Reading a nanobody interface, one swap at a time

The starting design is a nanobody of 123 residues, modelled against a DUF1801 domain-containing protein from Micrococcales, or possibly one domain of it. All structures here are computed, and each change in binding reflects how a structure prediction model rates that mutant's interface, with nothing measured.

Target sequence: MTAADTPAAATPGTVDEYVAGFPDDVRPVLEQVRDALRRALPGAEEKIRYGMPALMFADRYGIHFAGWKKHVGLYPVGELEPDLEVEVAPHRAKKDTLQFFYRDDVPYELIERVARSLAQRHTG

Starting nanobody: QVQLQESGGGLVQAGGSLRLTCALSERDTESLITGWFRQPPGKEREFVASLFSITNYTHYTDSVKGRFTISRDNAENTLYLQMNSLKTEDTAVYYCAASDVLELDRARDADYWGQGTQVTVSS

Structure prediction before any mutation:
Amino acid sequence: MTAADTPAAATPGTVDEYVAGFPDDVRPVLEQVRDALRRALPGAEEKIRYGMPALMFADRYGIHFAGWKKHVGLYPVGELEPDLEVEVAPHRAKKDTLQFFYRDDVPYELIERVARSLAQRHTG
Amino acid sequence: QVQLQESGGGLVQAGGSLRLTCALSERDTESLITGWFRQPPGKEREFVASLFSITNYTHYTDSVKGRFTISRDNAENTLYLQMNSLKTEDTAVYYCAASDVLELDRARDADYWGQGTQVTVSS
Repeated sequence: MTAADTPAAATPGTVDEYVAGFPDDVRPVLEQVRDALRRALPGAEEKIRYGMPALMFADRYGIHFAGWKKHVGLYPVGELEPDLEVEVAPHRAKKDTLQFFYRDDVPYELIERVARSLAQRHTG
Repeated sequence: QVQLQESGGGLVQAGGSLRLTCALSERDTESLITGWFRQPPGKEREFVASLFSITNYTHYTDSVKGRFTISRDNAENTLYLQMNSLKTEDTAVYYCAASDVLELDRARDADYWGQGTQVTVSS
């Protein structure tokens, strides 16, 4: 079971199992991020990749999220169109990562729009 | 665009150790999957190990488990392969590799390659 900041030796096999391993106050946030990604990617396969949930939207491409002690991370999120990039700027932690802190109101609608944008650039 | 440069290869006796180093040209590449492949004499390039540094998730081919350790120093922007208990069958050109699509299980998954460094394990 993954601790929030430590990868586990035995990775959960499903996204349901992954989310179930988190505390009661974090679990609803992860489910809402998952739901936002599902809305952006209707019918996407959900799986565990590199120790975290992923929603797949093309052969190799997926959007991954992970729960941490203080935030949810979203990976990879490369450069977005200019207007959307302005909106995500407060959430950029590193070049290709976004972080959404539990103490803030997590912007699920923004997450949905980010995921939709990433999927569109890979489906041509 | 990420450029990769390996060093640390050489000649070593069986049972010995080497540490390979791969310098990455770009900072803020933690969301890449990085890893090592090797090409033994007369064989195709084969997977050795991969690392996703954000989750610290590692994956190793079976023949190196327990002997090799992949790690990354994000401050130095450097990927390592610590190779212990070396065997003659570990003789190969070792390549650093990376993928920006979070998949690096086969050579065809790599988006970026280093030039390779020769490791020769003598009996």

Residues are numbered sequentially along each chain, without an antibody numbering scheme. All three binding loops reach the target. In CDR1, Glu30 forms a salt bridge with target Lys94, and Ile33 rests on target Tyr50. In CDR2, Phe52, Ile54, Thr55 and Tyr57 cover the target's Tyr50, Gly51, Met52, Trp68 and Tyr75. In CDR3, Leu102 lies against target Tyr50, His64, Tyr75 and Pro76, while Glu103 and Asp111 pair with target Arg49 and Arg60, respectively. Each mutant is compared with the parent sequence, the best design up to that point.

What does V101I, which adds a carbon in CDR3, do? It leaves predicted binding about the same. Val101 packs against target Arg60 and Tyr61, whereas isoleucine meets His64, Tyr75 and Pro76 and hydrogen-bonds through its backbone to Arg49. The exchange brings no clear gain, so valine stays.

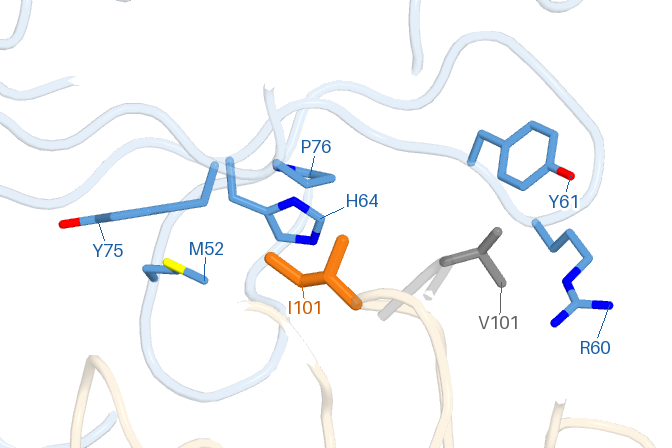
V101I near target Arg60, Tyr61, His64, Tyr75 and Pro76, with the old side chain gray, the new one orange and target residues blue. In every panel, a dashed line is a polar contact in that particular model; only those that persist from model to model count as bonds in the text.

What happens when Y57F removes a hydroxyl in CDR2? The mutant draws level in the prediction. Both rings lie against target Tyr50 and Gly51, which suggests that the hydroxyl contributes little. The parent sequence keeps tyrosine.

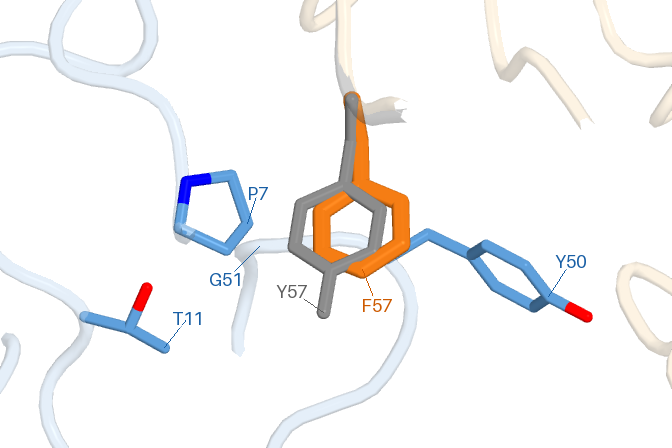
Y57F beside target Tyr50 and Gly51.

How does S31K, in CDR1, fare? It underperforms in silico and is dropped. Ser31 only grazes target Asp96 and Thr97, and with lysine the model cannot place the nanobody reliably. A long, positive side chain may be unwelcome near a target loop that already carries Lys94 and Lys95.

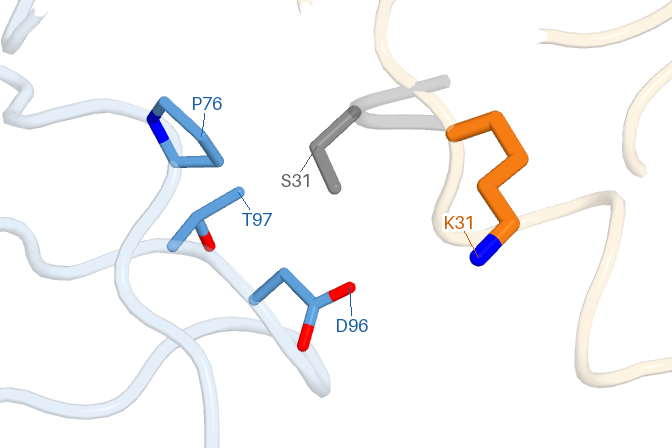
S31K laid onto the earlier design's pose, with target Pro76, Asp96 and Thr97.

What about D28S, which removes a negative charge from CDR1? Expected affinity hardly moves. Asp28 just brushes target Lys95, and serine finds no lasting partner, so there seems to be little to lose. Aspartate remains.

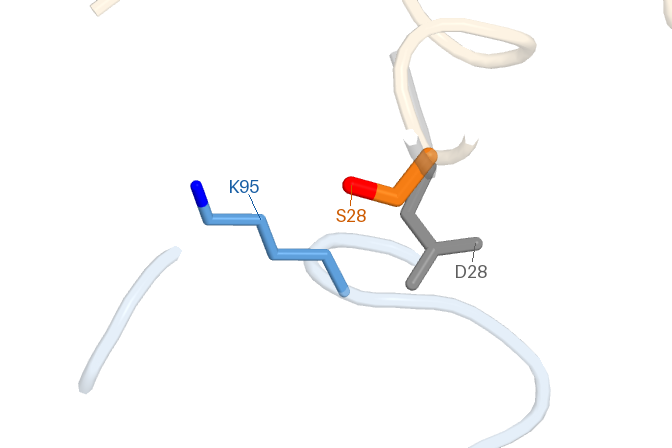
D28S near target Lys95.

What follows from Y57D, a small acid in place of the CDR2 ring? It is predicted to weaken binding and is set aside. No trustworthy pose emerges. Aspartate probably cannot replace the broad surface that tyrosine lays over target Tyr50 and Gly51.

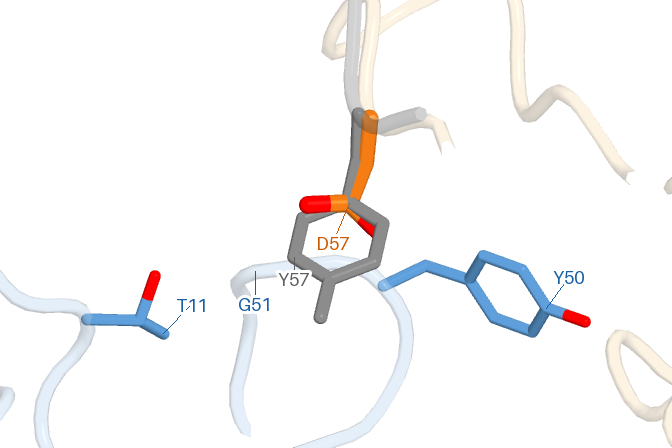
Y57D with target Tyr50 and Gly51.

Where does E30L, a nonpolar swap in CDR1, land? It roughly ties in silico. The salt bridge to target Lys94 goes, but leucine still packs against that lysine, and its backbone hydrogen-bonds to target Asp96. The neighboring Ser31 also gains hydrogen bonds to Asp96 and contact with Pro76. These gains may offset the loss, and Glu30 is retained.

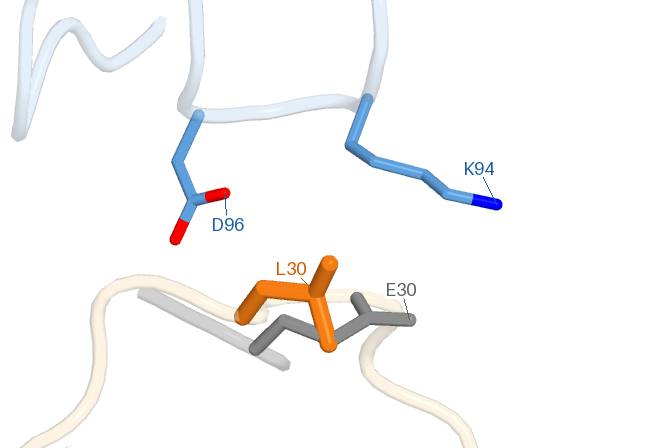
E30L beside target Lys94 and Asp96.

How does the complex respond to I54Y in CDR2? The swap is predicted to destabilize it. Ile54 nestles against target Trp68 and Tyr75, while the tyrosine mutant has no dependable placement. The larger, rigid ring may not fit there, and isoleucine stays.

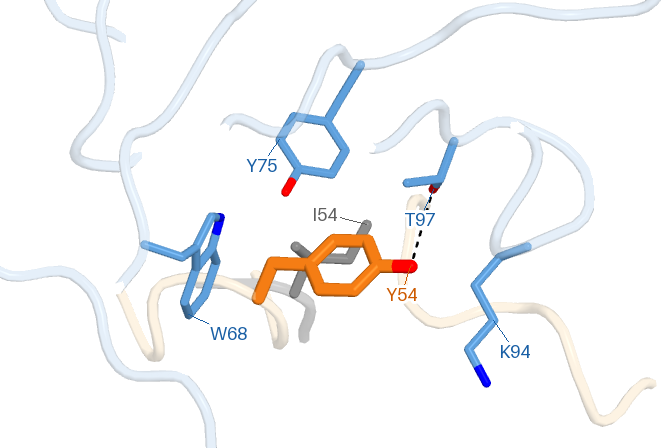
I54Y with target Trp68, Tyr75, Lys94 and Thr97.

What if position 57 takes a nonpolar side chain without a ring, as in Y57L? The mutant comes out behind in the prediction and is discarded. Its pose is uncertain. Since phenylalanine is tolerated and leucine and aspartate are not, target Tyr50 and Gly51 appear to call for a flat aromatic face.

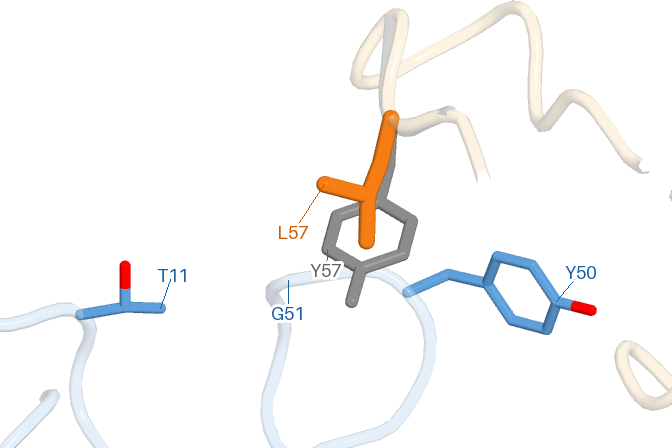
Y57L with target Tyr50 and Gly51.

What comes of V101G, which removes a CDR3 side chain altogether? It is expected to enhance affinity and becomes the parent sequence. Glycine keeps only a faint touch on target Arg60 and Tyr61, and Glu103 loses its salt bridge with target Arg49. Elsewhere, Glu26 pairs with target Lys95, Ser31 meets Pro76 and Leu102 reaches Met56. Isoleucine brings no gain here, so the benefit plausibly comes from glycine's small size or backbone freedom, which could let the loops settle differently.

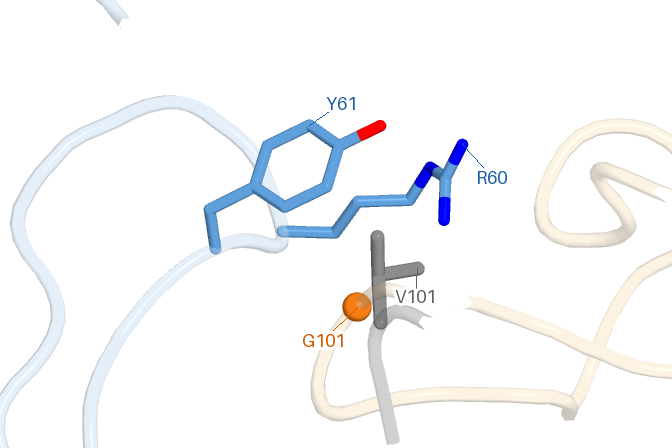
V101G next to target Arg60 and Tyr61.

How does Y57L behave with Gly101 in place? It falls far behind in the prediction, and Tyr57 stays. The ring's packing on target Tyr50 and Gly51 again gives way to an unreliable pose. The change in CDR3 does not appear to ease the need for an aromatic residue here.

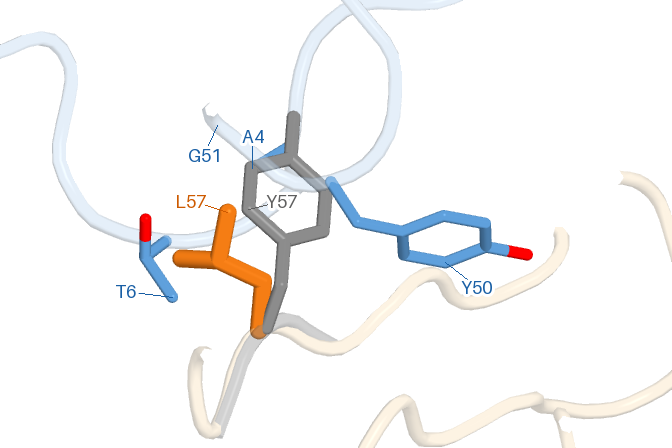
Y57L in the Gly101 background, with target Tyr50 and Gly51.

What does E26D do by shortening an acid in CDR1? It is expected to reduce affinity and is not kept. Glu26 forms a salt bridge with target Lys95, but aspartate holds no stable contact. Leu102 also loses its contacts with target Met56, Arg60 and Gly62, while gaining a backbone hydrogen bond to Tyr50. The charge is unchanged, so reach is the likely issue.

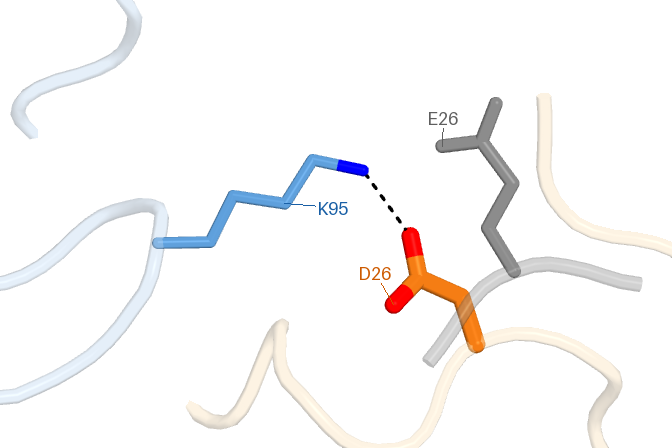
E26D near target Lys95.

And D100R, which reverses a charge in CDR3? This mutant outperforms in silico and takes over as the parent sequence. Asp100 skims target Arg60, Tyr61 and Pro76, and arginine is similarly loose against Tyr61, Pro76 and Asp96. His59 gains contact with target Tyr50, Leu102 with Ala54, and Asp111 hydrogen-bonds to Tyr61. Meanwhile Ser31 stops packing on target Asp96, and Ser99 loses a hydrogen bond to Arg60. A positive charge near Asp96 may help, though these contacts do not clearly explain the result.

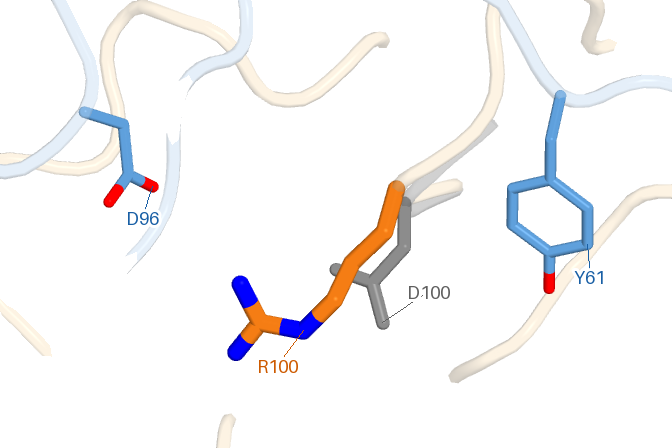
D100R with target Tyr61 and Asp96.

What is the effect of D111Y, late in CDR3? It is predicted to weaken binding, so aspartate is retained. Asp111 makes a salt bridge with target Arg60 and a hydrogen bond to Tyr61, and tyrosine keeps neither. Glu103 gains packing on target Arg49, but Ser31, Leu102 and Asp109 each lose some. A neutral ring seems a poor substitute for an acid facing arginine.

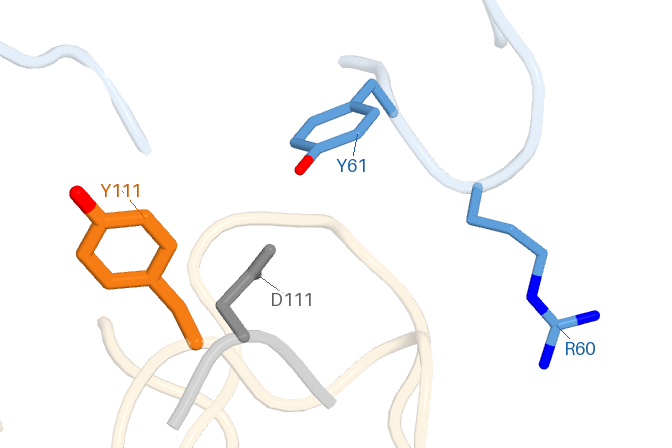
D111Y beside target Arg60 and Tyr61.

What happens with S31D, an acid in CDR1? It is predicted to strengthen binding and is carried forward. In the parent sequence, Ser31 touches target Pro76 and hydrogen-bonds to Asp96. Aspartate tucks against target Lys94, Lys95 and Asp96, hydrogen-bonding to the backbone of Lys95, Asp96 and Thr97 and to the Thr97 side chain. The nanobody shifts, gaining a backbone hydrogen bond between Asp28 and target Lys95, and packing of Glu30 on Lys94 and Ile54 on Trp68. Ser50 and His59 let go of target Tyr50, and Leu102 leaves Ala54. A carboxylate can accept hydrogen bonds from a loop's backbone amides, which lysine's side chain cannot, and that may explain the opposite results at this position.

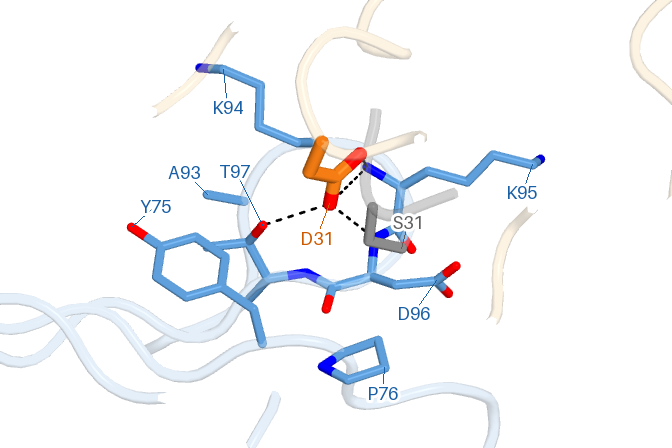
S31D with target Pro76, Lys94, Lys95, Asp96 and Thr97.

How does R100N, a shorter, neutral side chain in CDR3, compare? It underperforms in silico and is left out. By now Arg100 forms a salt bridge with target Asp96, whereas asparagine makes only glancing contact with Pro76, Lys95 and Asp96. With arginine ahead of both aspartate and asparagine, length and positive charge probably matter here.

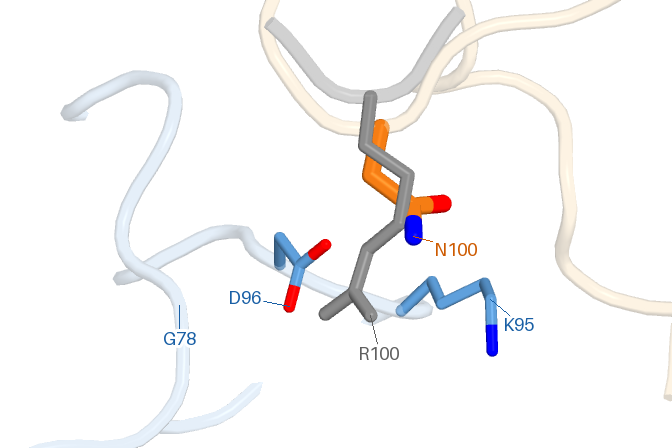
R100N near target Gly78, Lys95 and Asp96.

The best design overall carries V101G, D100R and S31D. It comes out far ahead of the start in the prediction, and its interface is modelled with confidence.

Final nanobody: QVQLQESGGGLVQAGGSLRLTCALSERDTEDLITGWFRQPPGKEREFVASLFSITNYTHYTDSVKGRFTISRDNAENTLYLQMNSLKTEDTAVYYCAASRGLELDRARDADYWGQGTQVTVSS

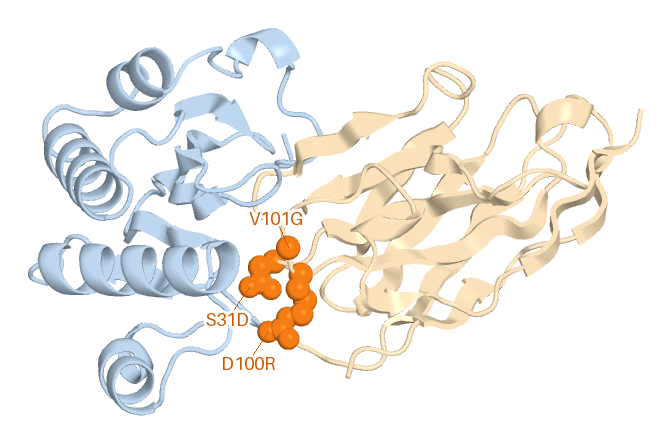
The whole final complex, with the target pale blue, the nanobody pale orange and the side chains that differ from the start as orange spheres.

For this target, the predictions favor a nonpolar center flanked by matched charges. Target Tyr50 and Gly51 suit an aromatic ring at binder position 57, either tyrosine or phenylalanine, and Trp68 and Tyr75 suit isoleucine at 54. Ile33, Phe52, Thr55, Leu102 and Leu104 complete the modelled center, although no swap tests them. Glycine is preferred at 101.

The target loop from Lys94 to Thr97 favors aspartate at binder position 31 for its backbone, glutamate at 26 for Lys95 and arginine at 100 for Asp96. Target Arg49 and Arg60 favor acidic partners, supplied in the final model by Glu103 and Asp109. Asp111 is also worth keeping, though it is not among the final contacts. Positions 28 and 30 look more forgiving. The predictions count against losing the ring at 57, tyrosine at 54 or 111, lysine at 31, a shorter acid at 26 and a short neutral or acidic residue at 100.